# Substitutions in a nanobody against an Aeromonas tetratricopeptide repeat protein

The target is a tetratricopeptide repeat protein from Aeromonas.

Target sequence: MEKDVGLFGELKGLAQLVGIGDVAKLVGEAAVETVTGKPIANERKELPSHAQAYAEKQYQLAMVTTERKQAMALLLDAAQLGHIEAQYQLGVQHQLNFDEINNAWIAANWYRRAAEQGHAMAQFSLAEMYHNGEGVNHDNKHAVKWYLLAAQKGLVEAQSSLAHMYVKGFGVNKDLPQAIFWYQKAAAQGDNNALDYLSRLR

Starting nanobody (VHH), numbered sequentially rather than by an antibody scheme: QVQLQESGGGLVQAGGSLRLSCKASGIIFRFYPVTWYRQAPGKERELVALIISTGATKTVDSVKGRFTISRDNVQNTVYLEMNNLKPEDTAVYYCNARRRASGDDYWGQGTQVTVSS

Backbone model:
């Protein structure tokens, strides 16, 4: 009674399973203990490699497709299967579609999925949306948390923005030592705002 | 006090190029979505190009491949590079910075672009 999940028709079912993000947690829990029952099977509760290859193929095709509706459909295929860059790009495409609040809300949701998987630019983008109240309720505390995650990954835009939050006390208490620390990180990567800010200090 | 100041408009022959600038004071452009709009005589104002804080951009189909929006964070300025200009591009061009959370909606006074045949 072995499960045959190798067909592409079953990939949409797997996308629903990935959307219930609990599967990766179950695999990790089972591997923590001394092996009981199925230790090898417990370590491999991610999408099959051919589903990942399919998602990558759809993403690559989307990037060369000029017709926007087709490109969006291809991005959606990949994003629903958990493709991180496709989730980020869907967020960008919805945010750039100036067709009202629903697109901003959709963008924030796609950014959140990519950001929760560690995508630095998606973390930065979601932080910007919290800071601006675009697609989500305005919340500088959430903005700072997402900026920090992206800044810790070395994203220069997030480092500069986080420093600015400490200068102004947006979502955190004003903290010039912290602002200087993050501006120094951004300046080391050539951020002109950071270089300008630091040049005014003695 | 927030001010947006457009510049770089003028009279140009068809096929020519112009570069519009929008310089801000009182806000930091990196933290705002910034949009170029245009309004031709007798027509409604229409979006031309958009840049968001990540640096991602959008241009409308009628100017795609000809117009490019960009941002210089040091100068706190957003640009609209316009190439291969056509008489149909004749309009007053406006810069807009908007942030929903604060209700901010800032506009420049506009700069005239006139493309002669």
């Amino acid at each position: 009674m072995e499960k045959d999940v190798g067909l592409f028709g079953e990939l949409k079912g797997l996308a629903q399973l990935v959307g219930i993000g609990d599967v990766a947690k179950l695999v990790g829990e089972a591997a923590v203990e001394t092996v009981t029952g199925k230790p090898i099977a417990n370590e491999r509760k991610e999408l099959p490699s051919h589903a990942q290859a399919y998602a990558e193929k759809q993403y690559q095709l989307a990037m060369v497709t000029t017709e926007r509706k087709q490109a969006m459909a291809l991005l959606l295929d990949a994003a629903q299967l958990g493709h991180i860059e496709a989730q980020y790009q869907l967020g960008v495409q919805h945010q750039l579609n100036f067709d009202e609040i629903n697109n901003a809300w959709i963008a924030a949701n796609w950014y959140r999925r990519a950001a929760e998987q560690g995508h630095a630019m998606a973390q930065f983008s979601l932080a910007e949306m919290y800071h601006n109240g675009e697609g989500v309720n305005h919340d500088n505390k959430h903005a700072v948390k997402w900026y920090l995650l992206a800044a810790q990954k070395g994203l220069v835009e997030a480092q500069s923005s986080l420093a600015h939050m400490y200068v102004k006390g947006f979502g955190v208490n004003k903290d010039l030592p912290q602002a200087i620390f993050w501006y120094q990180k951004a300046a080391a990567q050539g951020d002109n705002n950071a270089l300008d800010y630091l040049s005014r200090l003695r | 006090q927030v001010q947006l100041q457009e510049s770089g408009g003028g009279l140009v022959q068809a096929g020519g190029s112009l570069r519009l600038s929008c310089k801000a004071s009182g806000i930091i452009f990196r933290f705002y979505p910034v949009t170029w709009y245009r309004q031709a005589p007798g027509k409604e104002r229409e979006l031309v190009a958009l840049i968001i804080s990540t640096g991602a951009t959008k241009t409308v189909d009628s100017v795609k491949g000809r117009f490019t929006i960009s941002r210089d964070n040091v100068q706190n300025t957003v640009y609209l590079e316009m190439n291969n200009l056509k008489p149909e591009d004749t309009a007053v061009y406006y810069c807009n910075a908007r942030r929903r959370a604060s209700g901010d909606d800032y506009w420049g006074q506009g700069t005239q672009v006139t493309v002669s045949s």

All structures and binding outcomes here are computed predictions, not measurements.

## Step 1: I52F/T54I

What happens to binding in the I52F/T54I variant?

It is predicted to go down. Both substitutions add hydrophobic bulk to the binder's CDR2. Neither the variant nor its parent, the best design so far, can be placed reliably on the target, so no contact explains the loss. The starting design stays the parent.

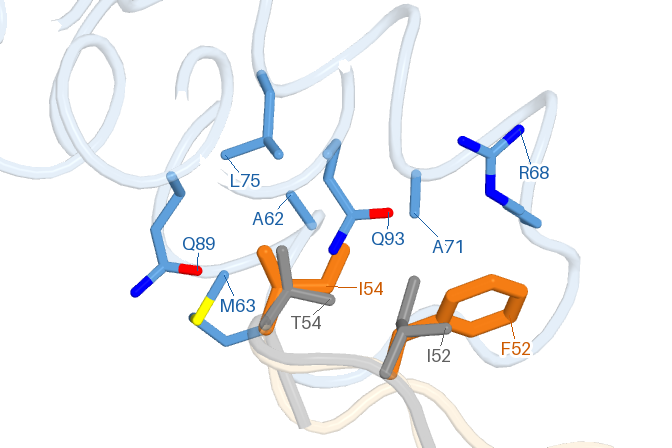
I52F/T54I near target R68, Q89 and Q93, with the old binder laid onto the new pose, old side chains in gray, new ones in orange and target residues in blue. These views use one predicted model apiece and draw its polar contacts as dashes; a bond that most other predictions lack is treated as absent in the text.

## Step 2: R100G/A101Q

What's the verdict on R100G/A101Q?

Unfavourable, with weaker predicted binding. CDR3 trades a positive charge for flexible glycine and gains an amide next door. How either design sits on the target is uncertain, which leaves the cause open. Neither substitution is kept.

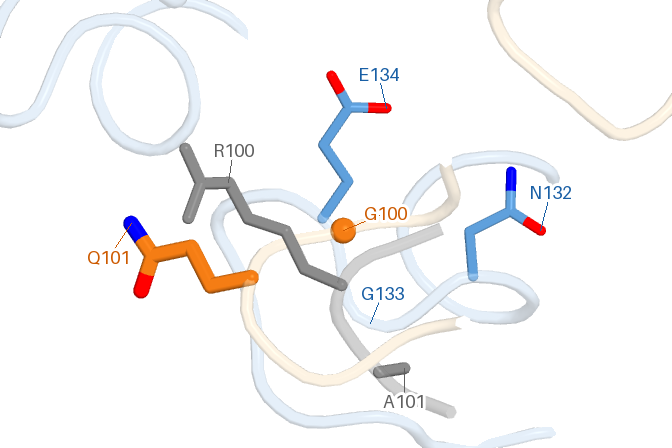
R100G/A101Q beside target N132, G133 and E134, with the old binder overlaid on the new pose.

## Step 3: A56M

Could A56M give the binder a tighter hold on the target?

No, the modelled hold is looser. A methyl group in CDR2 becomes a long, flexible hydrophobic side chain, but there is still no dependable interface from which to read its effect. A56 stays.

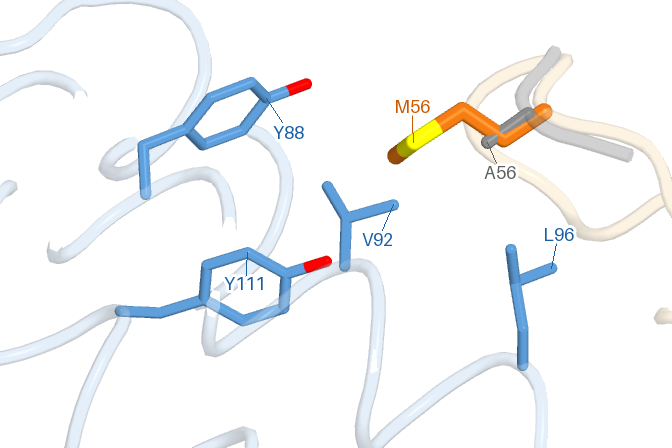
A56M with target Y88, V92, L96 and Y111.

## Step 4: T54D/K58Y

Does the T54D/K58Y variant bind the target more tightly than the parent does?

No, it is expected to bind less tightly. Adding aspartate and replacing lysine with tyrosine both make CDR2 more negative. Without a trustworthy placement for either design, charge cannot be told apart from shape as the cause. The pair is dropped.

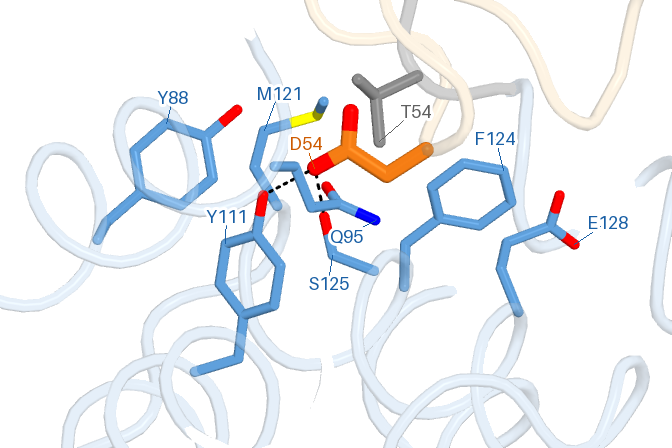
T54D among target Q95, F124, S125 and E128.

## Step 5: S53K/A56E

What happens to binding with S53K/A56E?

It falls in the prediction. Two small CDR2 residues become long and charged, and the binder's position remains too uncertain to show why that hurts. The starting design is still the parent.

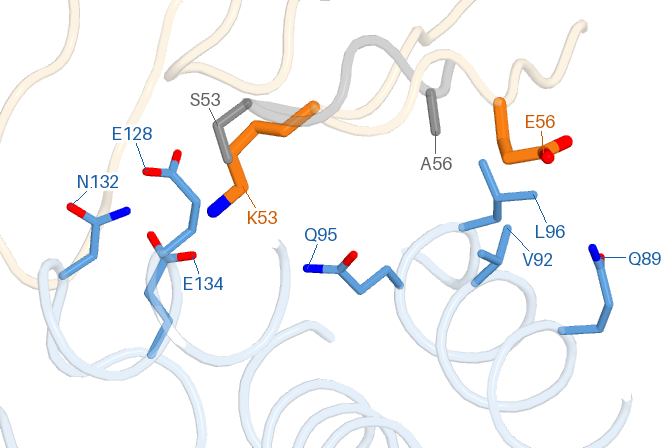
S53K/A56E with target Q95, L96, E128 and N132.

## Step 6: T54A/K58R

What's the verdict on T54A/K58R?

Favourable: predicted binding improves, and the binder now settles into a defined position. In CDR2, A54 rests against target F124. R58 lies against target L96 and hydrogen-bonds to its backbone, despite the nearby positive charge of target R68.

Alanine's methyl plausibly suits an aromatic neighbour, while arginine offers more hydrogen-bond donors and a broader surface than lysine. The substitutions arrive together, so neither can claim the gain alone. Both enter the new parent.

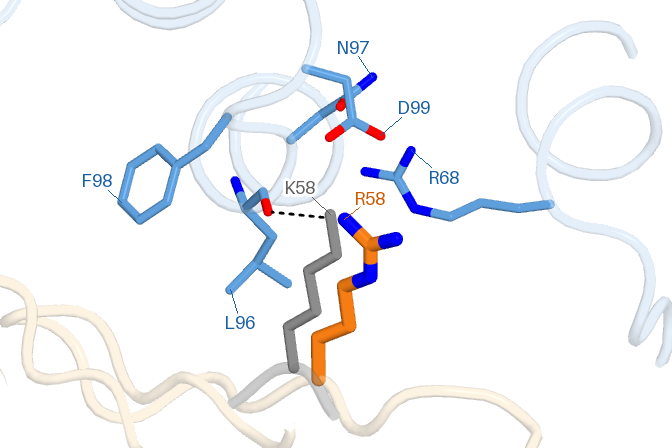
K58R with target R68, L96, N97 and F98.

## Step 7: R58Y

Could R58Y tighten the binder's hold?

No, the computed hold is far looser. The parent's R58 touches target L96 and bonds to its backbone, whereas the tyrosine variant cannot be placed with confidence at all. This lone substitution shows that position 58 matters, perhaps because a rigid ring cannot reproduce arginine's reach and bonding geometry. R58 is retained.

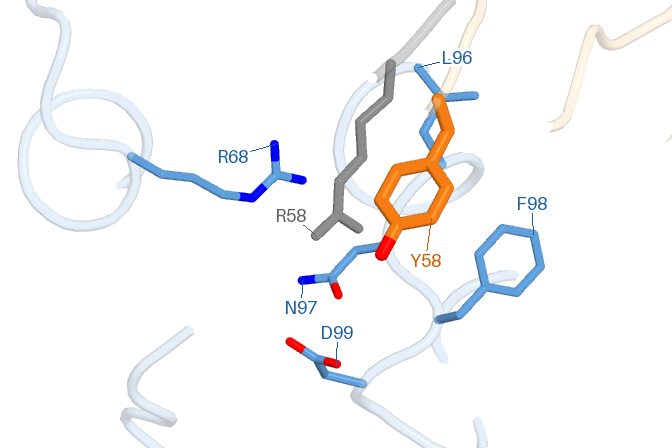
R58Y beside target R68, L96 and F98.

## Step 8: T57S/R100S

Does the T57S/R100S variant bind more tightly than the parent?

Yes, more tightly, as modelled. In CDR2, position 57 only grazes target L96, whether threonine or serine. In CDR3, R100 has no lasting partner, while S100 brushes target N132 and G133. The neighbouring binder residue R99 gains a hydrogen bond to target N132, although binder I52 loses its contact with target L96.

Removing a large, unengaged side chain may help CDR3 settle against the target loop, but the share due to T57S is unknown. Both are carried forward.

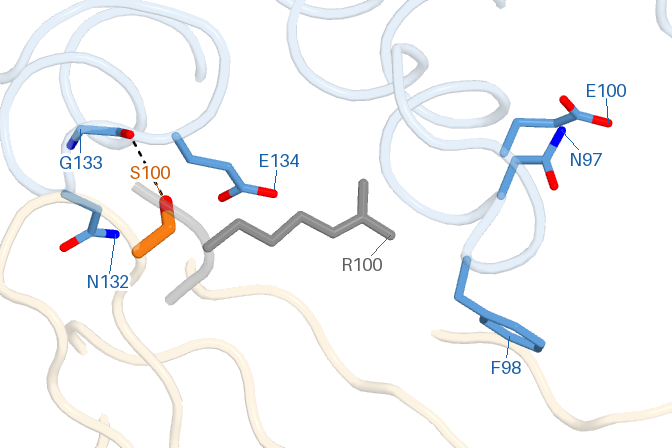
R100S with target N132, G133 and E134.

## Step 9: R58K/S100F

What happens to binding in the R58K/S100F variant?

It is predicted to drop sharply. In the parent, R58 lies against target R68, L96 and F98 while bonding to the L96 backbone, and S100 sits lightly by target N132 and G133. The variant has no reliable placement.

Lysine keeps the charge but lacks arginine's flat guanidinium group, and phenylalanine may be too bulky beside that polar loop. Either could be responsible, and the parent stands.

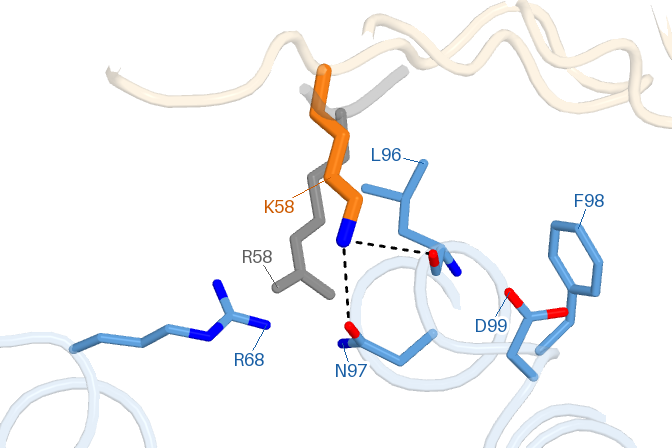
R58K near target R68, L96, F98 and D99.

## Step 10: P33R

What's the verdict on P33R?

Strongly favourable, with much better predicted binding. In CDR1, P33 makes only glancing contact with target N132 and E134. R33 instead hydrogen-bonds to the backbone of target Q95 and N97. Elsewhere, binder A56 comes to rest on target L96, and the backbone of binder F31 gives up a hydrogen bond to target N132.

Arginine's length and donor groups probably let it reach backbone carbonyls that proline cannot engage. This variant becomes the parent.

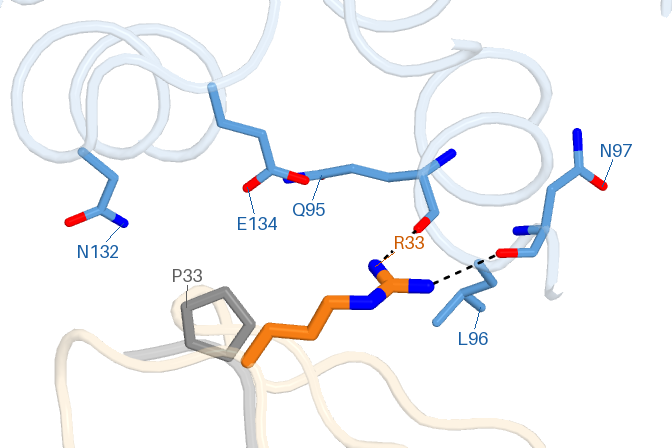
P33R with target Q95, N97, N132 and E134.

## Step 11: R58K/S100I

Could R58K/S100I give the binder a tighter hold?

No, a much looser one is predicted. K58 still touches target L96 but lacks arginine's backbone hydrogen bond and its packing against target R68 and F98. I100 presses on target E134, which serine only skims. Binder R33 also loses its bond to target N97, and binder L50 its contact with target L96.

These losses suggest that positive charge alone is not enough at position 58, though isoleucine may contribute to the decline. Both substitutions are discarded.

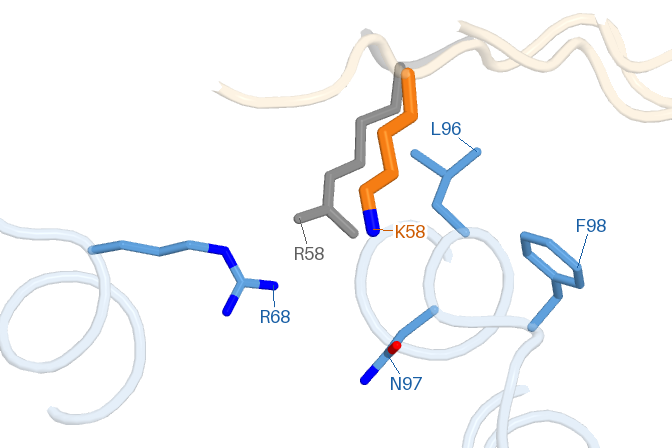
R58K alongside target R68, L96, N97 and F98.

## Step 12: R33S

Does the R33S variant bind more tightly than the parent does?

No, its computed binding is weaker. The hydrogen bonds to the backbone of target Q95 and N97 disappear, leaving S33 in faint contact with target E134. Serine can donate a hydrogen bond, but it seems too short to span this gap. R33 stays.

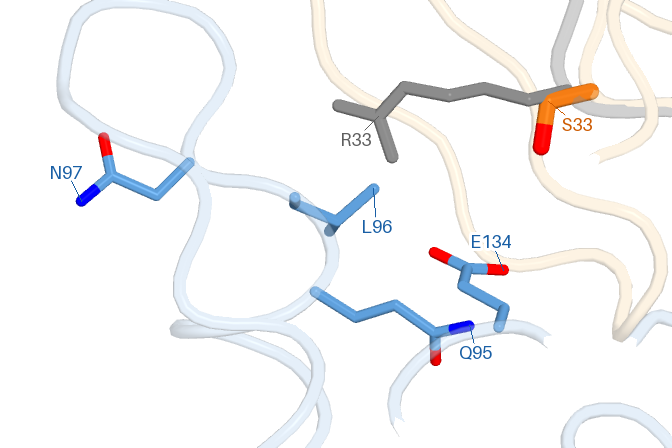
R33S with target Q95, N97 and E134.

## Step 13: I52L/S53N

What happens to binding with I52L/S53N?

It is expected to fall steeply. In CDR2, L52 keeps isoleucine's contact with target Q95 and adds target L96. N53 hydrogen-bonds to target E128, as serine does, but loses the bond to target N132.

A small hydroxyl may fit between those polar partners better than an amide, or leucine's different branching may be costly despite the added contact. The two effects are not separated, and the parent is unchanged.

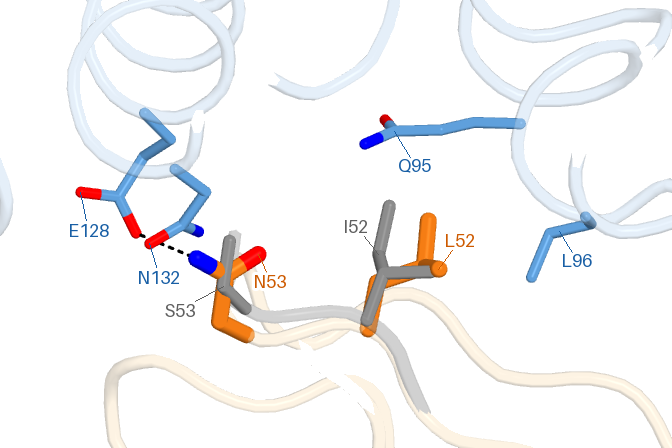
I52L/S53N with target Q95, L96, E128 and N132.

## Step 14: F31Y/R33L

What's the verdict on F31Y/R33L?

Unfavourable, with far weaker predicted binding. In CDR1, Y31 lies against target H131 and H164 just as phenylalanine does. L33 meets target F98 but cannot make arginine's bonds to the backbone of target Q95 and N97. Binder R58 and V60 both lose contact with F98, while binder K64 gains a bond to the backbone of target T66.

Leucine may displace F98's other partners as well as forfeiting hydrogen bonds, although a cost from tyrosine's hydroxyl cannot be excluded. Neither is kept.

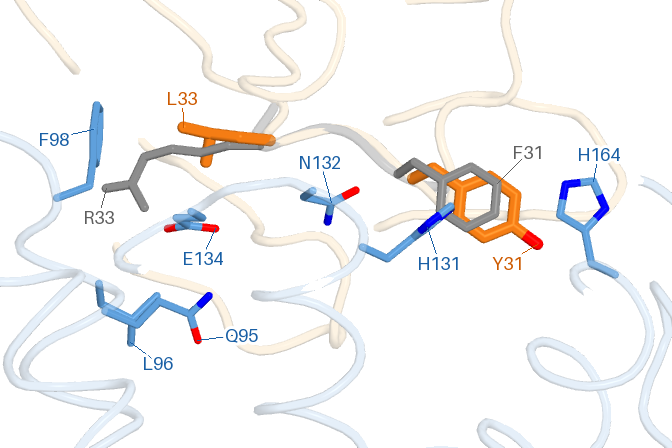
F31Y/R33L among target Q95, F98, H131 and H164.

## Step 15: R33H

Could R33H give the binder a tighter hold on the target?

No, the modelled hold is far looser. H33 touches and hydrogen-bonds to target E134 in place of the backbone of Q95 and N97, and V74 in the binder's framework gains contact with target N193.

These new contacts apparently cannot replace arginine's. They do not explain why the loss is larger than with serine. The parent keeps R33.

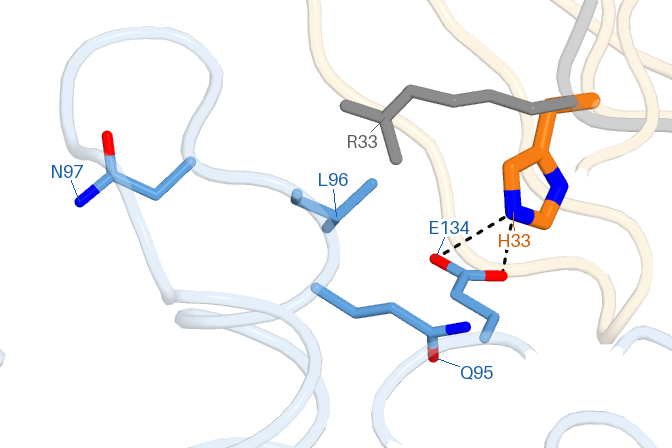
R33H with target Q95, L96, N97 and E134.

## The design with P33R/T54A/T57S/K58R/R100S

The best design overall is the one from step 10. It is predicted to bind far better than the start, with a confidently modelled interface.

Final sequence: QVQLQESGGGLVQAGGSLRLSCKASGIIFRFYRVTWYRQAPGKERELVALIISAGASRTVDSVKGRFTISRDNVQNTVYLEMNNLKPEDTAVYYCNARRSASGDDYWGQGTQVTVSS

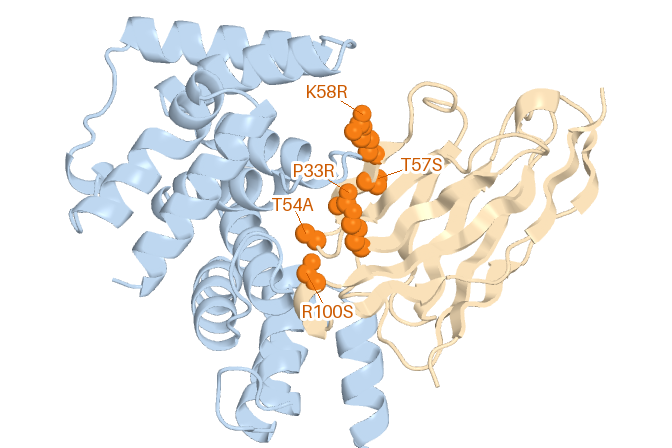
The whole final complex, with the target pale blue, the binder pale orange and side chains that differ from the start as orange spheres.

## What does this target want from a binder?

The predictions favour arginine at binder positions 33 and 58, where long hydrogen-bond donors reach the target backbone from Q95 to N97. Single substitutions support both choices, and R58 is preferred even beside target R68. Around them, the binder's nonpolar L47, L50, A56 and V60 cover the patch formed by target L96 and F98, while I52 meets target Q95 and the small A54 meets target F124.

The modelled interface also has a polar side. Binder S53 bridges target E128 and N132, and R30 forms a salt bridge with target E128 and a hydrogen bond to S161. In CDR3, R99 and the backbone of A101 bond to target N132, and in CDR1 the F31 ring rests on target H131 and H164. None of these binder residues is varied alone, so their individual worth is less certain.

The predictions argue against serine or histidine at 33 and tyrosine at 58. On the evidence of paired substitutions only, they favour a small residue at 100 and disfavour lysine at 58 with a bulky hydrophobe at 100, as well as I52L/S53N and F31Y/R33L. In these variants, new packing does not make up for lost hydrogen bonds to the target's backbone.